Designing a minibinder for a Bacillota Nudix hydrolase domain

The target, a Nudix hydrolase domain-containing protein from a Bacillota bacterium: MQYPKHIVYVTGIIENEQGEILMIKSSYRPGWEPPGGIVELGEDAITAVVREVKEETGYDVKITGILSVVQNTGSPGSEAKFGLVFKGEPTGGQAQTSAESLAVAWLPPDQALELIQAEGMKVRVLDALAFAGKVNFKAYISKPSFQVVRELR

The starting binder, 67 residues long: SSKYKLKLYSPENLTEDEEKLLKLFESPLWPEVEAAFKEILSGGYSSSEMAEKYKALSKRIKELKNQ

The two are predicted to dock like this:
């Protein structure tokens, strides 16, 4: 019997001393998003988000907390995923684009939100901004349209 | 205090829509948006209520972007 599988995705909400967040323009989907990617076999989720931030933005970061868990439960035409959203801050490096990131910028959160087109990424950023000391959980479906179906604050 | 300019790497990759937003961010119209956004965050709303209020604000921002 084969066990069900979920993709594990990580997102880094990296905040500088000015309160700006680190954003990339995606080469694969419309709009901007925080850096992140899929956790590979053989690495933990914190290692994954530090690696993805470095690859996509050029910045070295330290992770200081976990902000939320976001789950796409899957449906026909949509993969099942767990998203882990981490808080972090820069420790070094310098801005650098990649094959996966067409632009890199530090943006005030209100401006960052307006550049995001993917609803799941808007949810991740908005929930991070609303963080009040307790990790929240959201489950959503993408089809027929984006809909949050469970929330724990 | 002065606003920091948005520092972009590879700016030639921006869409026309993104260029309009960046122009709006630096315009005298944006402080009104900032104030509305801060009110949404500070109002003690649930996450769902904040999402609804932000959706209304975002619709207004899209109108301003196209003026």
């Amino acid at each position: 019997m084969q066990y069900p599988k979920h993709i594990v995705y990580v997102t880094g909400i990296i905040e500088n001393e000015q309160g700006e967040i680190l954003m990339i323009k995606s080469s694969y989907r419309p709009g901007w998003e925080p850096p992140g990617g899929i956790v590979e076999l053989g690495e933990d989720a914190i290692t994954a988000v530090v690696r993805e931030v470095k690859e996509e933005t050029g910045y070295d970061v330290k992770i200081t907390g976990i902000l939320s868990v976001v789950q796409n439960t899957g449906s026909p035409g949509s993969e099942a995923k767990f998203g882990l959203v981490f808080k972090g801050e820069p420790t070094g490096g310098q801005a650098q684009t990649s094959a996966e990131s067409l632009a890199v910028a530090w943006l005030p959160p209100d401006q960052a939100l307006e550049l995001i087109q993917a609803e799941g990424m808007k949810v991740r950023v908005l929930d991070a901004l609303a963080f009040a000391g307790k990790v929240n959980f959201k489950a959503y479906i993408s089809k027929p349209s984006f809909q949050v179906v469970r929330e724990l604050r | 205090s002065s606003k920091y300019k948005l520092k972009l790497y590879s700016p030639e990759n921006l869409t026309e829509d993104e260029e309009k937003l960046l122009k709006l961010f630096e315009s005298p119209l944006w402080p009104e948006v900032e104030a509305a956004f801060k009110e949404i965050l500070s109002g003690g709303y649930s996450s769902s209520e904040m999402a609804e209020k932000y959706k209304a604000l975002s619709k207004r921002i899209k109108e301003l972007k196209n003026q």

The site spans the target's helical stretch from P109 to A130, the strand from L102 to L107, and nearby residues including K25 and W32. The binder meets it with four helices and the loop after helix 1. All structures and outcomes here are computed, not measured: a model judges each predicted interface. Each mutant is built on and compared with the reference, the best design so far. Substitutions are always in the binder, and target residues are marked as such.

1. What does E18D/F25M do to helix 2? E18 forms a salt bridge with target K25, hydrogen-bonds to target W32 and lies against target K25 and L115. Binder F25 covers target Q111, E114 and L115. Result: The mutant ranks lower. D18 keeps the polar bonds but loses the packing, and M25 reaches only target Q111. Reduced coverage of target L115 is a likely cost, though the substitutions cannot be judged separately.

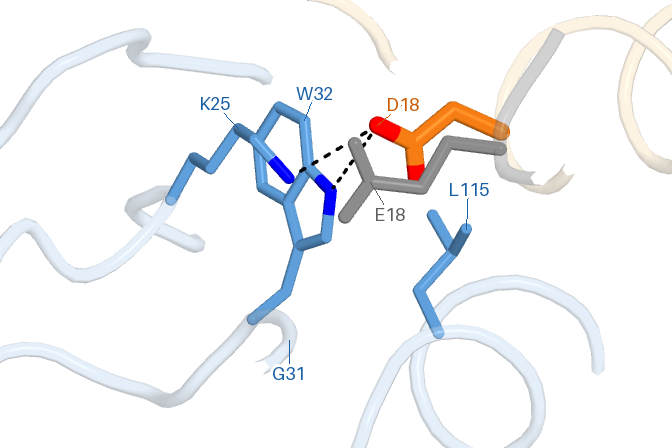
E18D beside target K25, G31, W32 and L115, with the old side chain gray, the new one orange and target residues blue. Each close-up shows one of several predicted models, with close polar atoms joined by dashes; the text counts only contacts that most of the models share.

2. How does F37L/M50K fare? F37, in helix 3, rests on target P109, D110, L113 and L129, while M50, in helix 4, meets target A130. Result: It ranks far lower, and the model cannot place the binder reliably. A smaller side chain at 37 and a charge at 50 may both suit this largely nonpolar patch poorly.

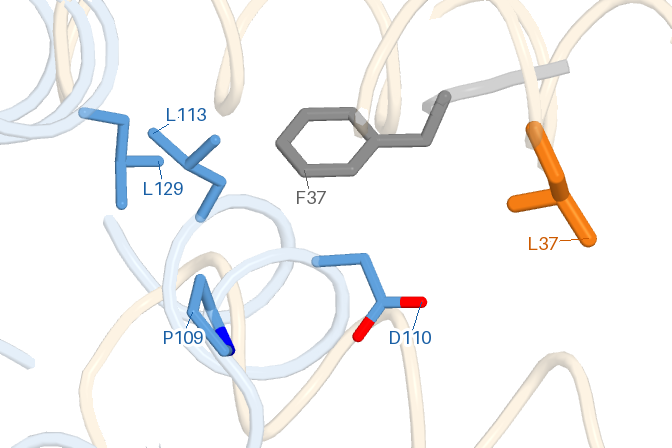
F37L overlaid on the reference pose, with target P109, D110, L113 and L129.

3. What happens with F25M/M50A? It replaces the ring lying over target Q111, E114 and L115 and the methionine beside target A130. Result: The design ranks far lower, with an uncertain binding position. F25M also appears in the milder decline of mutant 1, which casts suspicion on trimming M50, but neither mutant isolates a substitution.

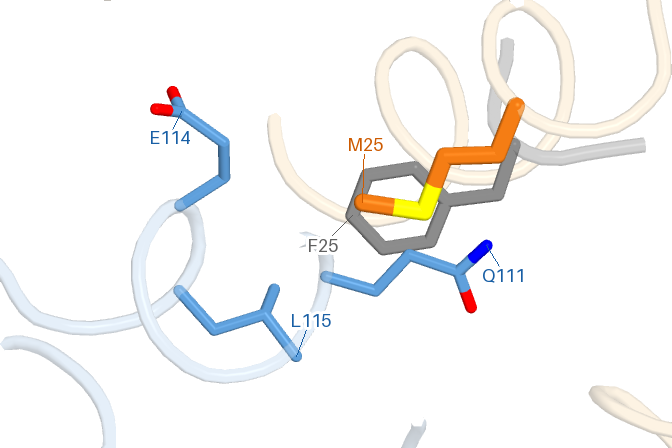
F25M with target Q111, E114 and L115.

4. What is the effect of E34W? In helix 3, E34 sits close to target D110, which carries the same negative charge. Result: This mutant ranks far lower and has no dependable pose. Any relief of repulsion is apparently outweighed, perhaps because tryptophan is too bulky here or glutamate supports the binder's own helix.

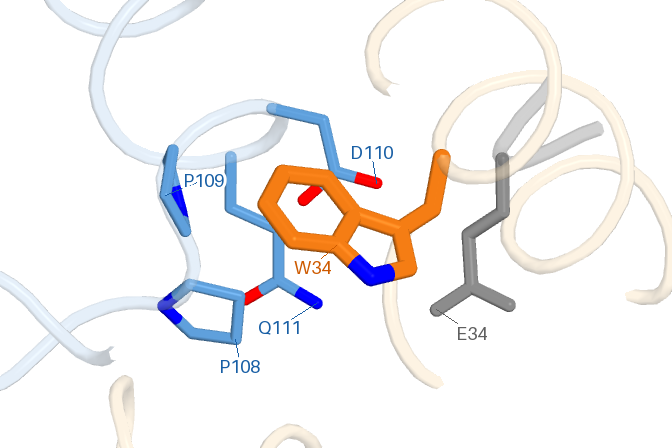
E34W overlaid on the reference pose, near target P108, P109, D110 and Q111.

5. Where does K7M/W30D rank? K7, in helix 1, only grazes target V104 and A105. W30, in helix 3, hydrogen-bonds to target D110 and lies against it and Q111. Result: Lower than the reference. M7 settles on target A105 and the neighboring loop rearranges its contacts, but D30 finds no lasting partner. Losing the indole and putting an acid near target D110 plausibly outweighs the new packing.

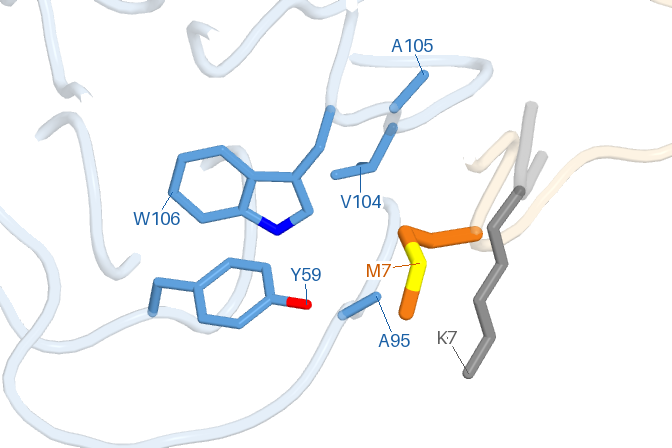
K7M among target Y59, A95, V104, A105 and W106.

6. What comes of E18R/A51L? E18 holds the salt bridge to target K25, and A51, in helix 4, brushes target L126. Result: The pair ranks far lower, leaving the binder's placement in doubt. Arginine would face a like charge in target K25, and leucine may crowd position 51. Either could be responsible.

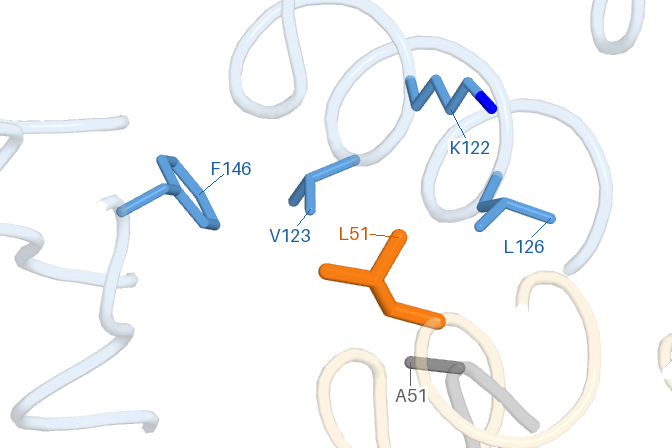
A51L near target K122, V123, L126 and F146.

7. How does Y9F/E18A compare? The loop residue Y9 touches target A95 and makes a backbone hydrogen bond with target V104, while E18 engages target K25, W32 and L115. Result: It ranks far lower, and no trustworthy pose emerges. Alanine cannot make E18's polar bonds, a likely cost, although the missing tyrosine hydroxyl may also matter.

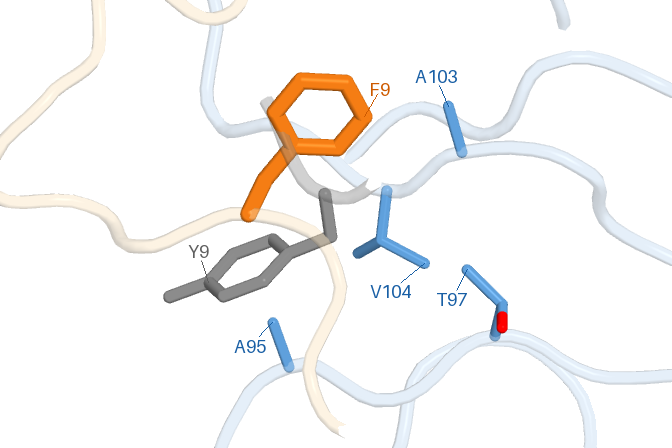
Y9F beside target A95, T97, A103 and V104.

8. What does W30K do on its own? It replaces the tryptophan that meets target D110 and Q111. Result: The mutant ranks lower. K30 makes no steady contact, despite a charge that complements target D110. Binder K7 gains bonds to target E20 and W106, but F25 leaves target L115 and F37 leaves target L129. Since aspartate also loses contact here, the indole's shape and hydrogen bond probably matter more than charge.

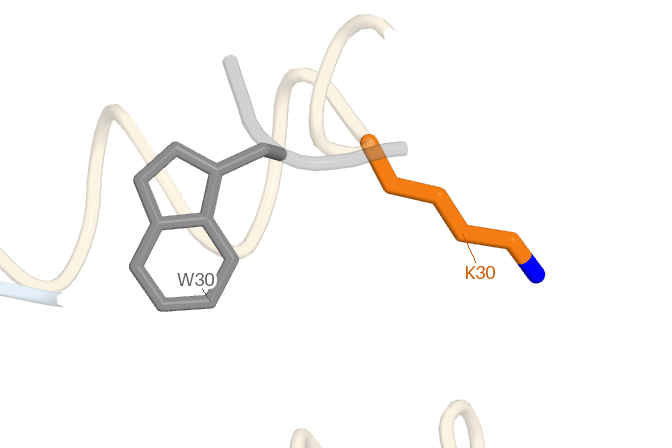
W30K, with the old binder overlaid on the new pose and no target residue close enough to draw.

9. What about S42K? S42, in helix 3, has no lasting contact with the target. Result: This design ranks higher and becomes the reference. K42 also stays clear of the target. Elsewhere, M50 gains target L129 as F37 loses it, and Y54 gains target L126. The benefit seems indirect, perhaps through helix stability or overall charge, and the contacts do not establish its cause.

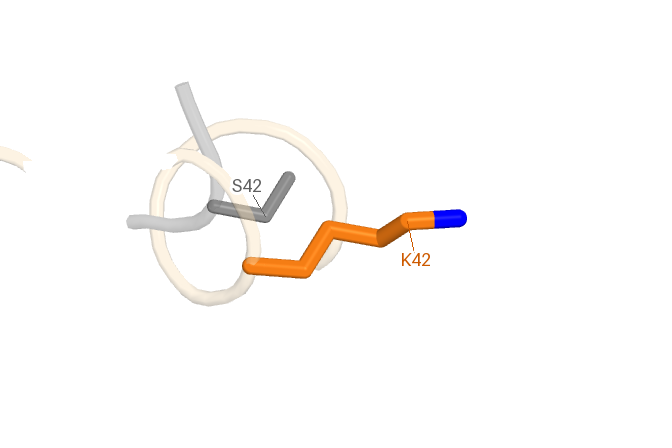
S42K, with no target residue close enough to draw.

10. How does F25H/I61N turn out? F25 spans target Q111, E114 and L115, and I61, in helix 4, leans on target E114. Result: The mutant ranks far lower, with no reliable placement. Both new side chains are smaller and more polar, so they probably give poorer cover around target E114 and L115.

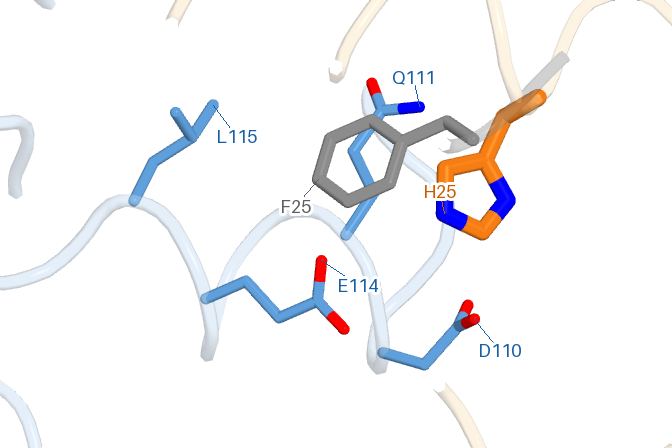
F25H with target D110, Q111, E114 and L115.

11. What does L8V/S10G do in the loop? L8 lies against target W32, while S10 skims target T97, L102 and A103. Result: The pair ranks higher, and both substitutions join S42K in the reference. V8 and G10 touch the target only lightly. Binder K7 gains target L107 as L6 loses it, E18 gains packing with target W32, and Y54 leaves target L126. Valine's preference for extended backbones and glycine's flexibility may ease the loop's fit along the target strand, but neither is tested alone.

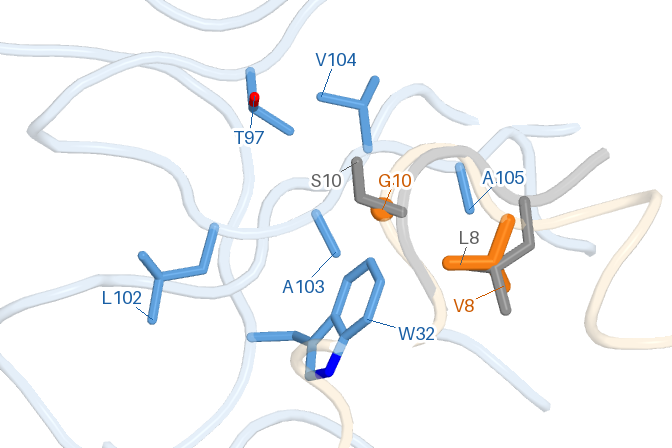
L8V and S10G near target W32, T97, L102, A103, V104 and A105.

12. What follows from T15Y? T15, in the loop just before helix 2, makes glancing contact with target K25. Result: It ranks far lower. Y15 finds no steady partner. Despite some new contacts elsewhere, binder K7 loses its salt bridge to target E20 and its packing with target L107, and Y9's packing with target V104 goes too. Threonine often caps the start of a helix, so replacing it may unsettle the loop.

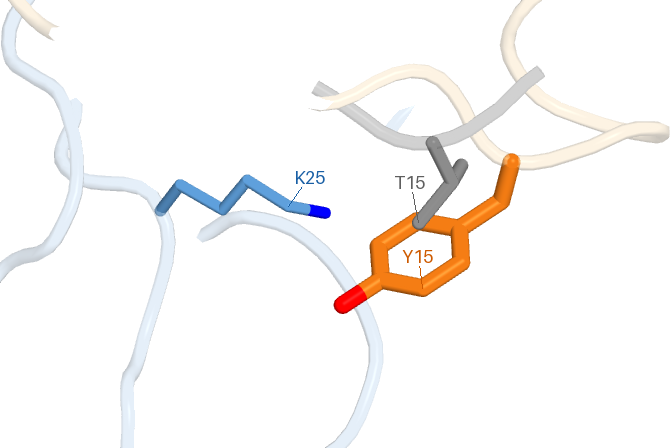
T15Y beside target K25.

13. How does Y9T perform? In the reference, Y9 lies across target A95, Q96, T97 and V104, with its backbone bond to V104. Result: The ranking is lower. T9 retains the backbone bond but packs only with target A95, and binder K7 loses target E20 and L107. Tyrosine's broad side chain appears to help seat the whole segment.

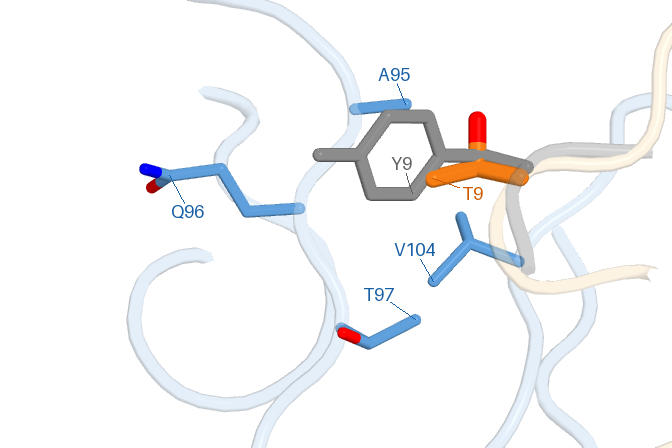
Y9T with target A95, Q96, T97 and V104.

14. What is the outcome of F25R/M50A? F25 covers target Q111, E114 and L115, and M50 now reaches target L126, L129 and A130. Result: This mutant ranks far lower. R25 meets target P108 and Q111, leaving E114 and L115, while A50 merely grazes target L126. Binder W30 also loses its hydrogen bond to target D110. New backbone hydrogen bonds elsewhere apparently cannot offset the lost nonpolar packing.

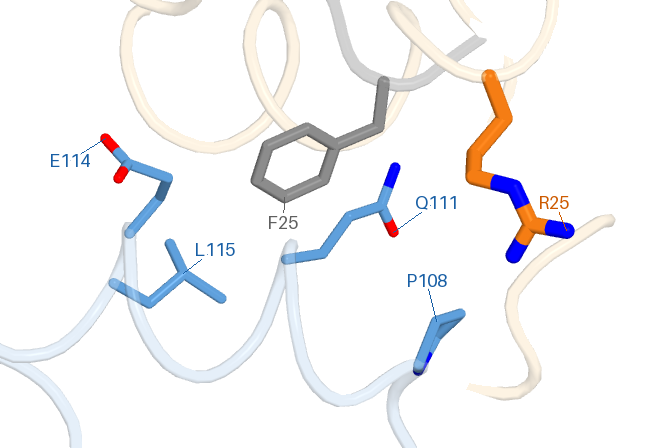
F25R with target P108, Q111, E114 and L115.

15. Where does L22W/E34Q land? L22, in helix 2, lightly touches target L115, and E34 does the same with target D110. Result: It ranks far lower, and its pose is unreliable. Tryptophan may be too large at 22. However, removing E34 again accompanies a steep fall, this time without added bulk there, so the glutamate may have a role its contacts do not reveal.

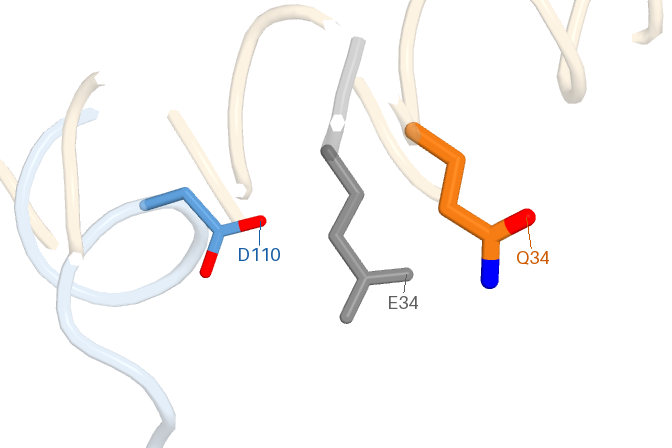
E34Q overlaid on the reference pose, beside target D110.

16. What does L22F/A51G bring? L22 and A51 sit at the edge of contact with target L115 and L126, respectively. Result: The mutant ranks higher, so both substitutions are carried forward. F22 nestles against target W32, L107 and L115, while G51 still only brushes target L126. A phenyl ring filling this hydrophobic hollow is the likeliest reason, though glycine's share is unknown.

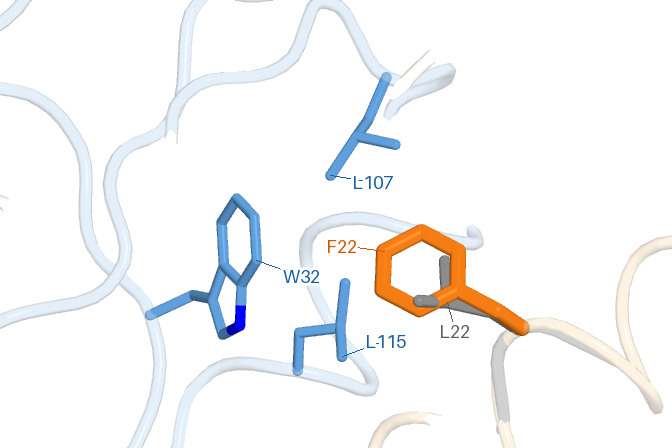
L22F with target W32, L107 and L115.

17. How does F37M/M50Q rank? F37 rests on target P109, D110 and L113, and M50 on target L126, L129 and A130. Result: It ranks lower than the reference. M37 touches target D110 and E114 but neither P109 nor L113, and Q50 makes no lasting contact. Binder S47 also loses its hydrogen bonds to target D127 and K138. Weaker hydrophobic anchoring probably lets this end of helix 4 drift.

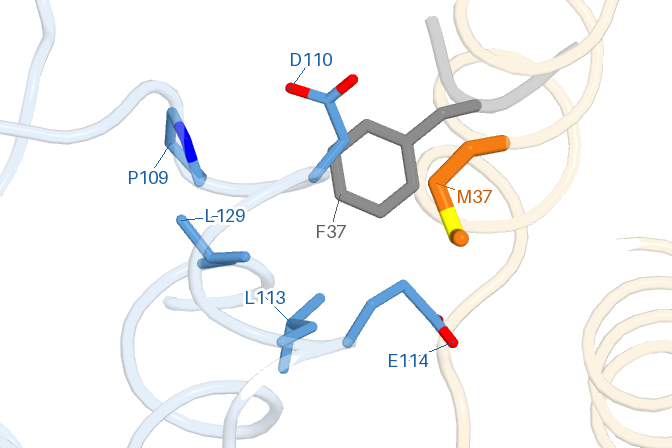
F37M near target P109, D110, L113, E114 and L129.

18. What does Y9F/G10I do? Y9 covers target A95, Q96, T97 and V104, and G10 passes lightly by target L102 and A103. Result: The design ranks far lower, with no pose the model trusts. Branched isoleucine may crowd or stiffen the loop. Both mutants containing Y9F fall sharply, so the hydroxyl could matter too, but each carries another substitution.

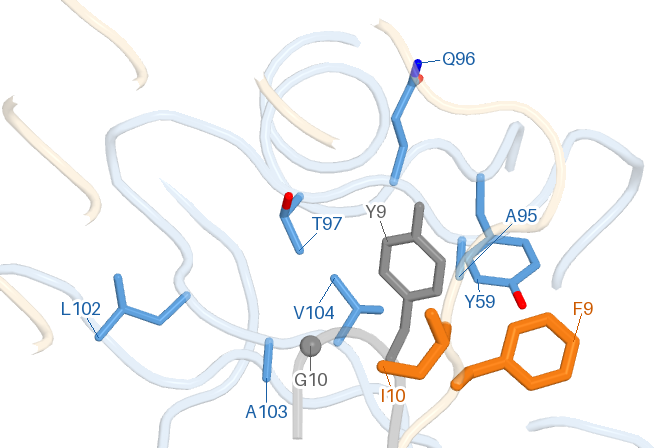
Y9F and G10I near target Y59, A95, Q96, T97, L102, A103 and V104.

The best design is mutant 16, which carries L8V/S10G/L22F/S42K/A51G. It ranks far higher than the start, and its interface is predicted with confidence.

Its sequence: SSKYKLKVYGPENLTEDEEKLFKLFESPLWPEVEAAFKEILKGGYSSSEMGEKYKALSKRIKELKNQ

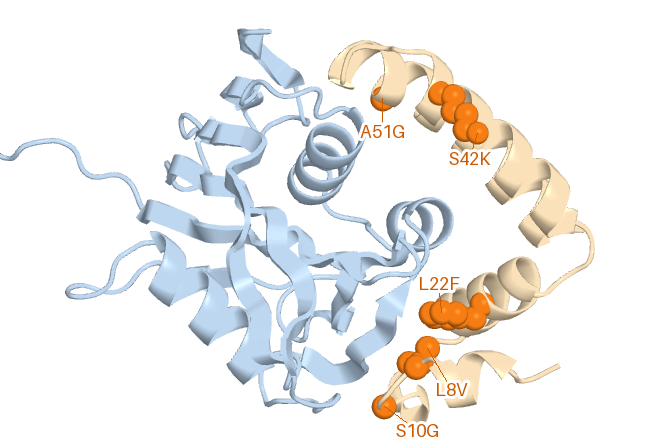
The final complex, with the target pale blue, the binder pale orange and side chains that differ from the start as orange spheres.

For this target, the predictions favor large nonpolar side chains along the helical face. Binder F22 fills the space by target W32, L107 and L115, F25 covers target Q111, E114 and L115, and W30 meets target D110 and Q111. F37 lies over target P109 and L113, and M50 over target L126, L129 and A130. Polar contacts frame this packing: E18 with target K25 and W32, K7 with target E20, S47 with target D127 and K138, and Y54 and S58 with target E114. Along the target strand, the predictions favor tyrosine at binder position 9, flanked by valine and glycine. Lysine at 42 helps without touching the target, and glycine is accommodated at 51.

The predictions argue against a charge at binder position 30, threonine at 9, tyrosine at 15 and tryptophan at 34, each tested alone. Less certainly, because the evidence comes from paired substitutions, they disfavor smaller or more polar side chains at 25, 37 and 50, replacing the glutamate at 18 or 34, and added bulk at 10 or 51.